Engineer: The target is a bacterial ACT domain-containing protein: MMNTWTTLLLAVSLVLSRQTAAQPAVNQLGLGLLQGEFAVCALEKSTKIPDWALTTTPVSITRSQAALSIIAPNNIVPQGINCDRGWRNFEVGFNPPSVFGVVAAFARPLARKHISIHWISSSPTDYLMVKQANLETAIRVLSAEGHPIRR
The starting design is a 69-residue minibinder: QNDGYYEPEFPALGVAFGATSLRAYIAIAMAYYEEYAEEVEDEDLPEEEREKLREVLAELRALLERLLS

Predicted starting complex, target first:
Amino acid sequence: MMNTWTTLLLAVSLVLSRQTAAQPAVNQLGLGLLQGEFAVCALEKSTKIPDWALTTTPVSITRSQAALSIIAPNNIVPQGINCDRGWRNFEVGFNPPSVFGVVAAFARPLARKHISIHWISSSPTDYLMVKQANLETAIRVLSAEGHPIRR
Amino acid sequence: QNDGYYEPEFPALGVAFGATSLRAYIAIAMAYYEEYAEEVEDEDLPEEEREKLREVLAELRALLERLLS
């Protein structure tokens, strides 16, 4: 039996495609592999944003009730900071961070292969991160789904 | 392993996922938990975990409905 979310996504897509000229290129995506490894770091929630986090791109800084979370190139993060290191980072092409079906289309094949991920939503670019050990499998799986991948 | 931010609700799942937006998180969580549910059908997963998995998926679906409304 087709699950409710697959049915919902199909209905939304059909409605949107009938609105001509509205959004013809919004879902066009490609992936570019960024150089180097990235770290996902946790700092105490009230911590002042450290200067090292302001010297590089890309960087993601999120303050929440739980932590000051920083995602940054591994080589600029000081030792001793609580980080999950060894991530590789794909730049996800043109804008669709608000499109549920697009994120799910990337996530489902990776889920089938038991690949841990981080997804960073921003505009105009999203980022998809996988561990180094999973990089070649992720590239193979995403390429098989028809996503162009620039190494 | 330095993954202090990724504590999966189902340790047997064996993978972690995260997102910086609610919409992306829901899409990812549903994908991962739905694939997990298909893989563990008739497996050794305790009934309590099966019920918890169904409840989490129901909560994610309800949240998605609110975000799309």
How does it sit?

Analyst: All structures and binding outcomes here are computed predictions, not measurements. The binder's second strand and following loop pair with the backbone of target Ile117 and Trp119. Its first helix lies against the target helix bearing Val103, Ala107 and Arg108, while its second reaches target Phe100.

Engineer: Binder loop residue Tyr5 hydrogen-bonds to the backbone of target Cys41, and loop residue Leu13 grazes target His114. Is p.Tyr5Phe + p.Leu13Thr worth synthesizing for tighter binding?

Analyst: Likely yes: predicted binding improves, making it the current lead. Phe5 trades the hydrogen bond for contact with target His118, Thr13 makes no lasting contact, and binder Asp3 meets target Ser64. A less polar ring may fit better, but neither replacement is isolated.

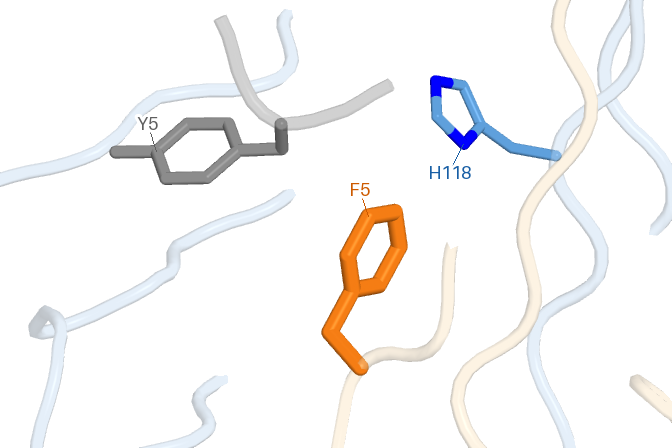
The p.Tyr5Phe replacement beside target His118, with the old side chain gray, the new orange and target residues blue. Throughout, dashed lines are the polar contacts of just the one model drawn; the text goes by what most predictions agree on, which may be fewer bonds.

Engineer: Binder strand residue Val15 touches target His114; first-helix Glu35 touches target Ala111 and salt-bridges target Arg108 and Arg112. Can p.Val15Ala + p.Glu35Asp be regarded as beneficial?

Analyst: No, it is predicted to be highly detrimental. No reliable binding arrangement emerges. Both side chains shorten, so either may fall short of its partners.

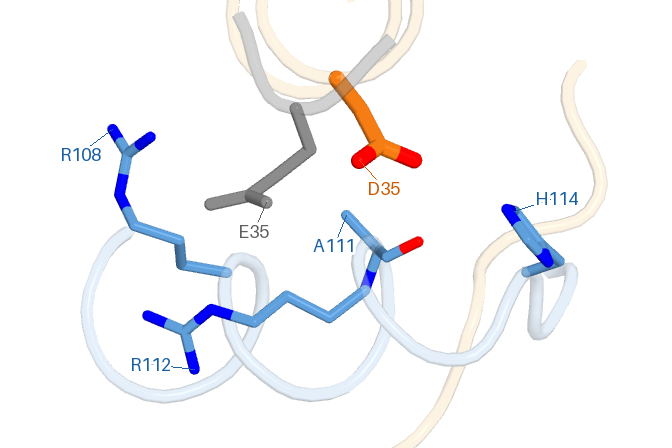
The p.Glu35Asp replacement overlaid on the earlier pose, with target Arg108, Ala111, Arg112 and His114.

Engineer: Binder Ile28, in the first helix, nestles among target Val103, Ala107, Ile117 and Trp119. Tell me whether p.Ile28Thr affects binding.

Analyst: It seems to: predicted binding weakens sharply. The binder cannot be placed confidently, probably because small, polar threonine suits this hydrophobic patch poorly.

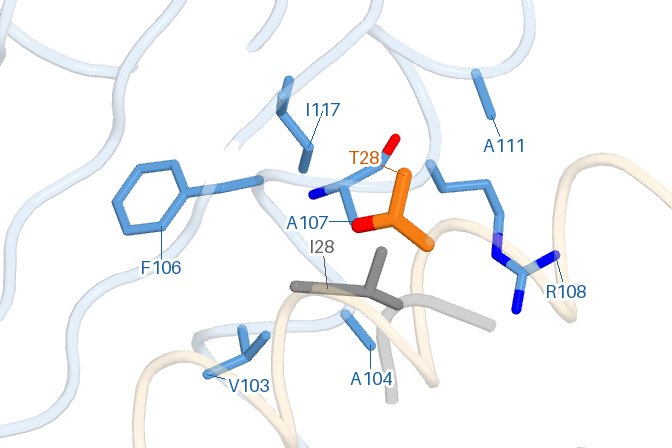
The p.Ile28Thr replacement overlaid on the earlier pose, near target Val103, Ala107 and Ile117.

Engineer: Binder Arg54, in the second helix, has no stable target contact. Is p.Arg54Glu an upgrade or a downgrade?

Analyst: A predicted upgrade, and now the current lead. Glu54 also lacks a target partner, and some packing disappears, including binder Phe5 against target His118. The contacts don't explain the gain.

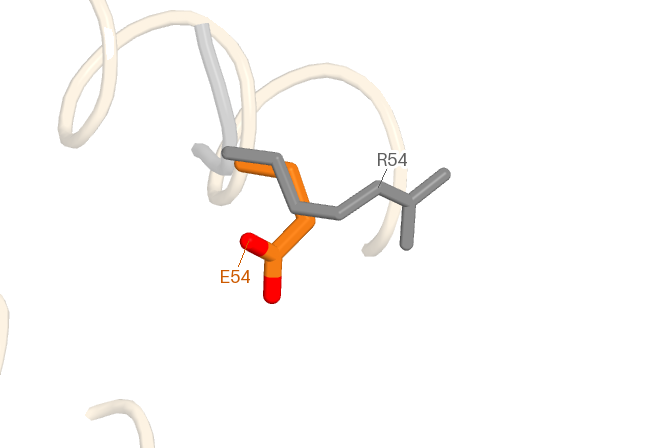
The p.Arg54Glu replacement, with no target residue nearby.

Engineer: Binder Tyr36 and Glu49, in the first and second helices, lack steady target contacts. How would you classify p.Tyr36Phe + p.Glu49Gln?

Analyst: Affinity-reducing, as modelled. Phe36 brushes target Ala111 and His114, while Gln49 stays unengaged. Neither offers an obvious cause.

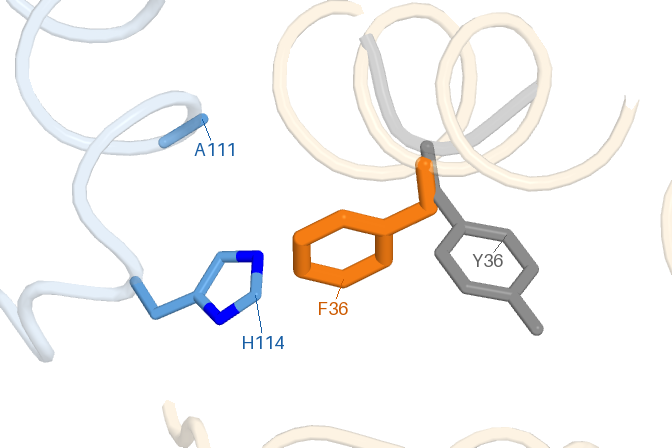
The p.Tyr36Phe replacement beside target Ala111 and His114.

Engineer: In the current lead, binder Ile28 touches target Val103, Ile117 and Trp119. Is p.Ile28Thr worth synthesizing in this background?

Analyst: No, it is expected to bind far worse. Placement is again uncertain, suggesting that the patch still needs hydrophobic bulk.

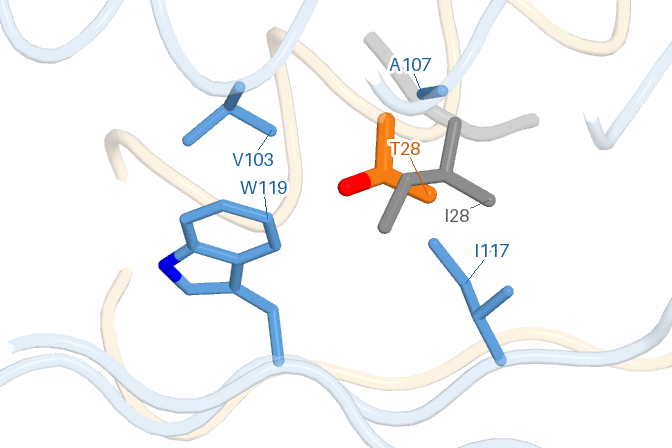
The p.Ile28Thr replacement among target Val103, Ala107, Ile117 and Trp119.

Engineer: Binder Leu64, in the second helix, rests against target Phe100. Is p.Leu64Phe beneficial?

Analyst: No, the prediction is detrimental. Phe64 keeps that contact, but the binder shifts, perhaps to accommodate the larger ring.

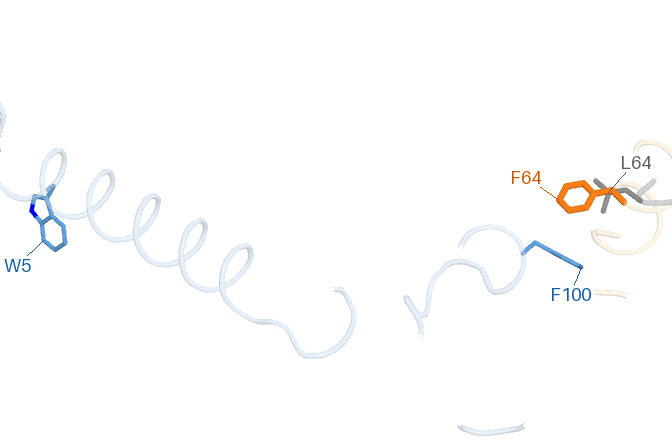
The p.Leu64Phe replacement near target Trp5 and Phe100.

Engineer: Binder Tyr36 still has no regular target partner. Does p.Tyr36Phe alone affect binding?

Analyst: Apparently so: computed binding weakens. Phe36 skims target Ala111 and His114, and packing appears elsewhere, including binder Ile26 against target Phe100. These additions leave the decline unexplained.

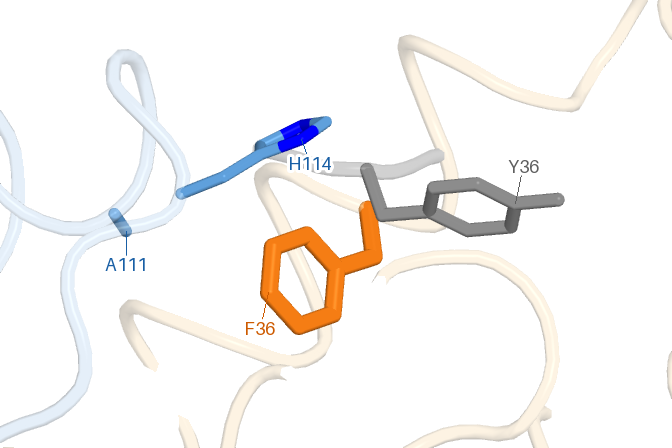
The p.Tyr36Phe replacement with target Ala111 and His114.

Engineer: Binder loop residue Asp3 hydrogen-bonds to target Ser69, and binder Ile28 touches target Val103, Ile117 and Trp119. Is p.Asp3Phe + p.Ile28Thr an upgrade or a downgrade?

Analyst: A large predicted downgrade. The binder shifts, Phe3 just reaches target Thr62, and Thr28 retains only target Ile117. Given its earlier results, threonine could account for the loss.

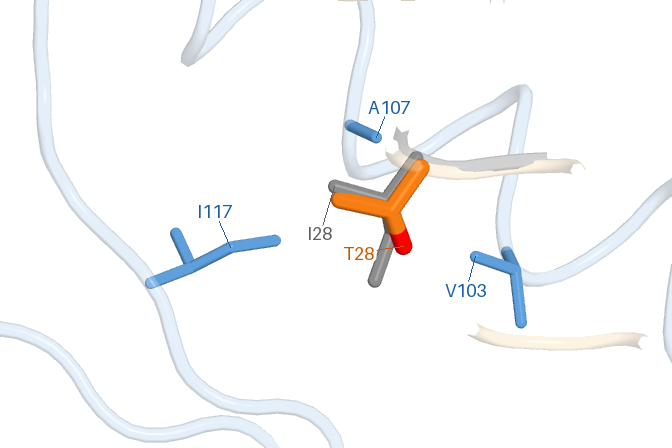
The p.Ile28Thr replacement near target Val103, Ala107 and Ile117.

Engineer: In the binder's first helix, Met30 lies against target Phe100, while Tyr36 is unengaged. How does p.Met30Gln + p.Tyr36Phe classify?

Analyst: Affinity-enhancing in the prediction, so both enter the current lead. Gln30 lets go of the target, Phe36 settles against target His114, and binder Glu34 and Glu35 gain packing against target Arg108. Binder Leu64 also leaves target Phe100. Since Phe36 alone hurts, Gln30 probably makes the difference, perhaps by letting the helix reseat, though it may need Phe36.

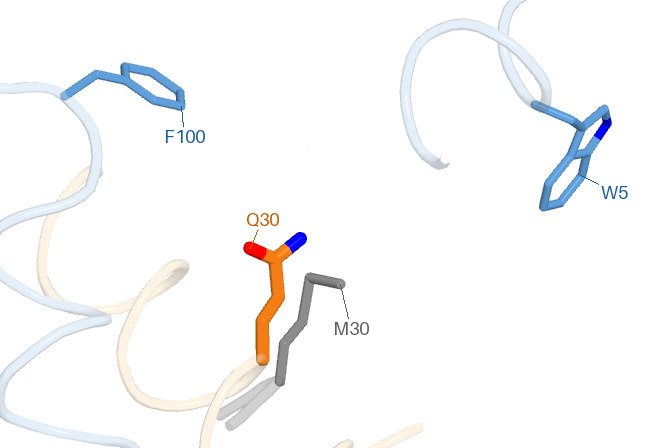
The p.Met30Gln replacement near target Trp5 and Phe100.

Engineer: Binder Tyr32, in the first helix, contacts target Ala111 and Ile117 and hydrogen-bonds to target Ile115's backbone. Is p.Tyr32Trp worth making?

Analyst: No, predicted binding is much worse. Trp32 keeps only target Ala111, and the helix loses packing against target Arg108. Tryptophan lacks the hydroxyl and is probably too bulky here.

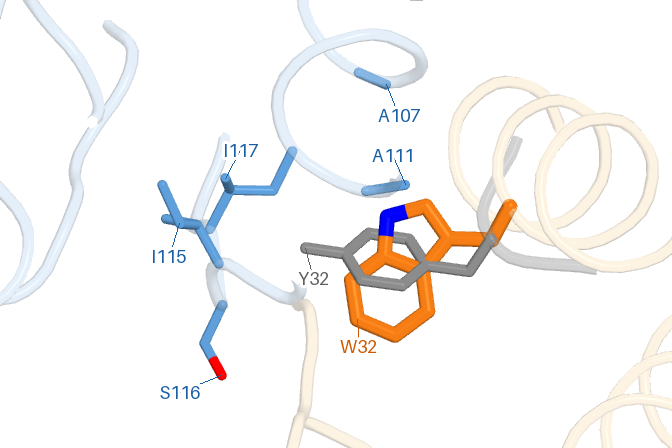
The p.Tyr32Trp replacement beside target Ala111, Ile115 and Ile117.

Engineer: Binder Pro8, in the first strand, makes no sustained target contact. Can p.Pro8Val be considered beneficial?

Analyst: Yes, by prediction, and it joins the current lead. Val8 stays off the interface, but binder Asp3 gains target Ser64 and a hydrogen bond to target Gln65's backbone, and binder Phe5 gains target Thr62. Valine suits strands better than proline, which may help position the preceding loop.

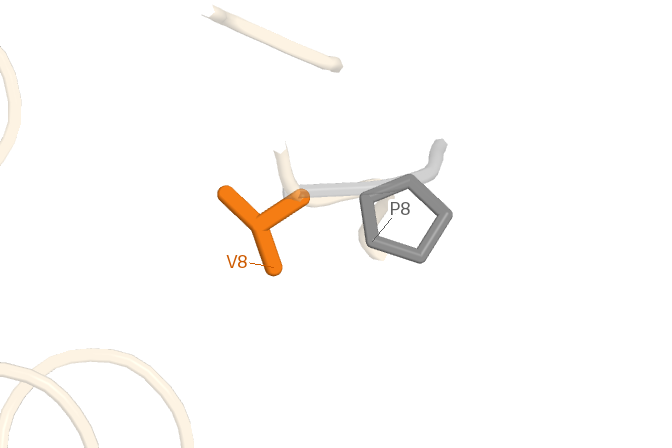
The p.Pro8Val replacement, with no target residue close enough to show.

Engineer: On the binder's first helix, Ala31 touches target Ala107 and Arg108, and Phe36 touches target His114. Does p.Ala31His + p.Phe36Leu affect binding?

Analyst: It seems to: modelled binding weakens greatly. His31 adds target Ala104 and a hydrogen bond to target Arg108, Leu36 only grazes the target, and the binder's newly gained loop contacts disappear. Histidine may crowd the helices, but either replacement could be responsible.

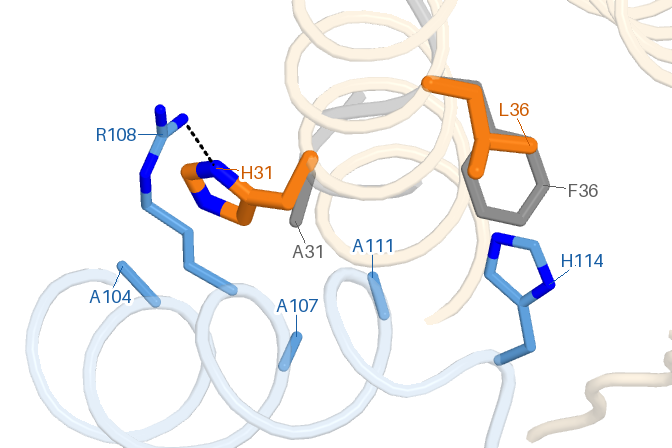
The p.Ala31His + p.Phe36Leu replacements with target Ala104, Ala107, Arg108, Ala111 and His114.

Engineer: Binder loop residue Thr20 touches target Ile120 and hydrogen-bonds to the backbones of target Trp119 and Ser121. First-helix Glu34 salt-bridges target Arg108. Is p.Thr20Ile + p.Glu34Lys an upgrade or a downgrade?

Analyst: A steep downgrade, as computed. Ile20 loses the bond to target Ser121, and Lys34 puts positive charge beside target Arg108. The missing hydroxyl and repulsion may both contribute, although binder Glu38 picks up a salt bridge to that arginine.

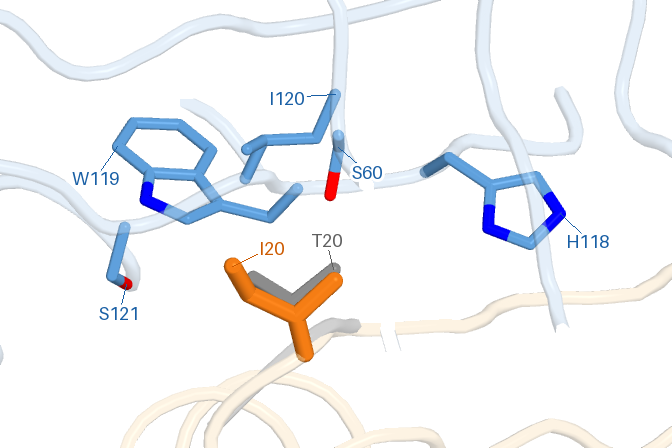
The p.Thr20Ile replacement near target Trp119, Ile120 and Ser121.

Engineer: In the binder's loops, Gln1 brushes target Gln65 and Ser21 hydrogen-bonds to target Ser121. Classify p.Gln1Val + p.Ser21Ile.

Analyst: Strongly affinity-reducing, by prediction. No dependable pose remains. Losing serine's hydrogen bond is a plausible cause, though the replacements aren't separated.

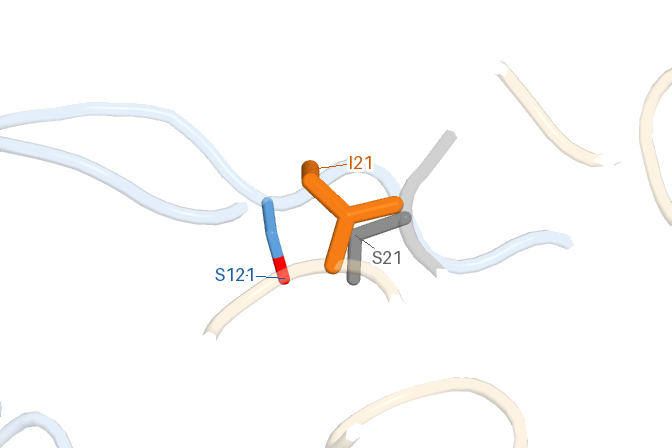
The p.Ser21Ile replacement beside target Ser121.

Engineer: Binder Asp3 engages target Ser64 and Gln65, and binder Ile28 touches target Val103 and Ile117. Is p.Asp3Thr + p.Ile28Asp beneficial?

Analyst: No, it is predicted to be very detrimental. Thr3 makes a backbone hydrogen bond to target Ser69, while Asp28 scarcely meets the hydrophobic patch. Burying a charge there is probably costly, though Thr3 may contribute.

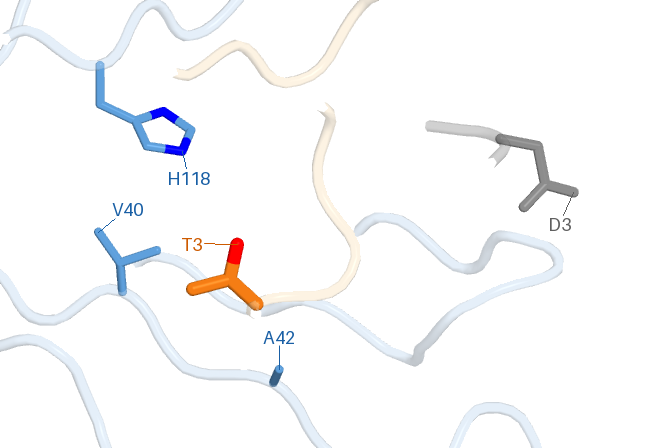
The p.Asp3Thr replacement near target Val40, Ala42 and His118.

Engineer: Which design is best overall?

Analyst: The one carrying p.Tyr5Phe + p.Pro8Val + p.Met30Gln + p.Tyr36Phe + p.Arg54Glu, predicted to bind far better than the start, with a confidently modelled interface: QNDGFYEVEFPATGVAFGATSLRAYIAIAQAYYEEFAEEVEDEDLPEEEREKLEEVLAELRALLERLLS

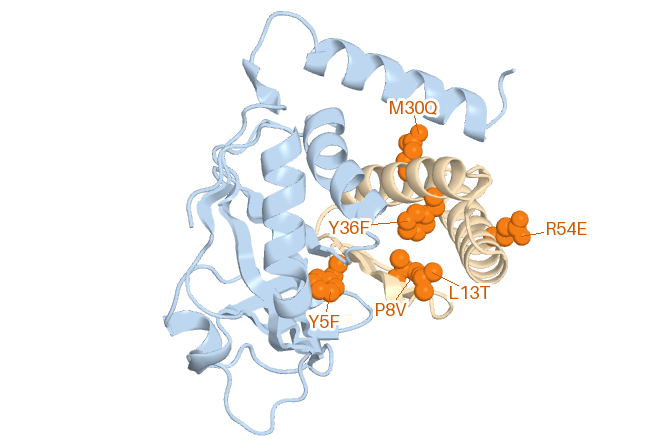
The final complex, with the target pale blue, the binder pale orange and changed side chains as orange spheres.

Engineer: What does this target want from a binder?

Analyst: The predictions favor backbone pairing of binder Ala16, Gly18 and Thr20 along target Ile117 to Trp119, with small hydroxyl side chains at binder positions 20 and 21 facing target Ser121. On the binder's first helix, they favor hydrophobic Ile28 against target Val103 and Ile117, and Tyr32 bonded to target Ile115's backbone. Small Ala31 and acidic Glu34 and Glu35 appear to suit the target's arginine-bearing helix, and binder Phe5 the target's sheet around Val40, Ile71 and His118. Those preferences, like the ones at 20 and 21, rest on paired replacements.

Away from direct contact, binder Val8 and Glu54 are favored, while Phe36, against target His114, succeeds only alongside Gln30. The predictions argue against polarity at binder position 28, larger rings at 32 or 64 and, less certainly, positive charge facing target Arg108.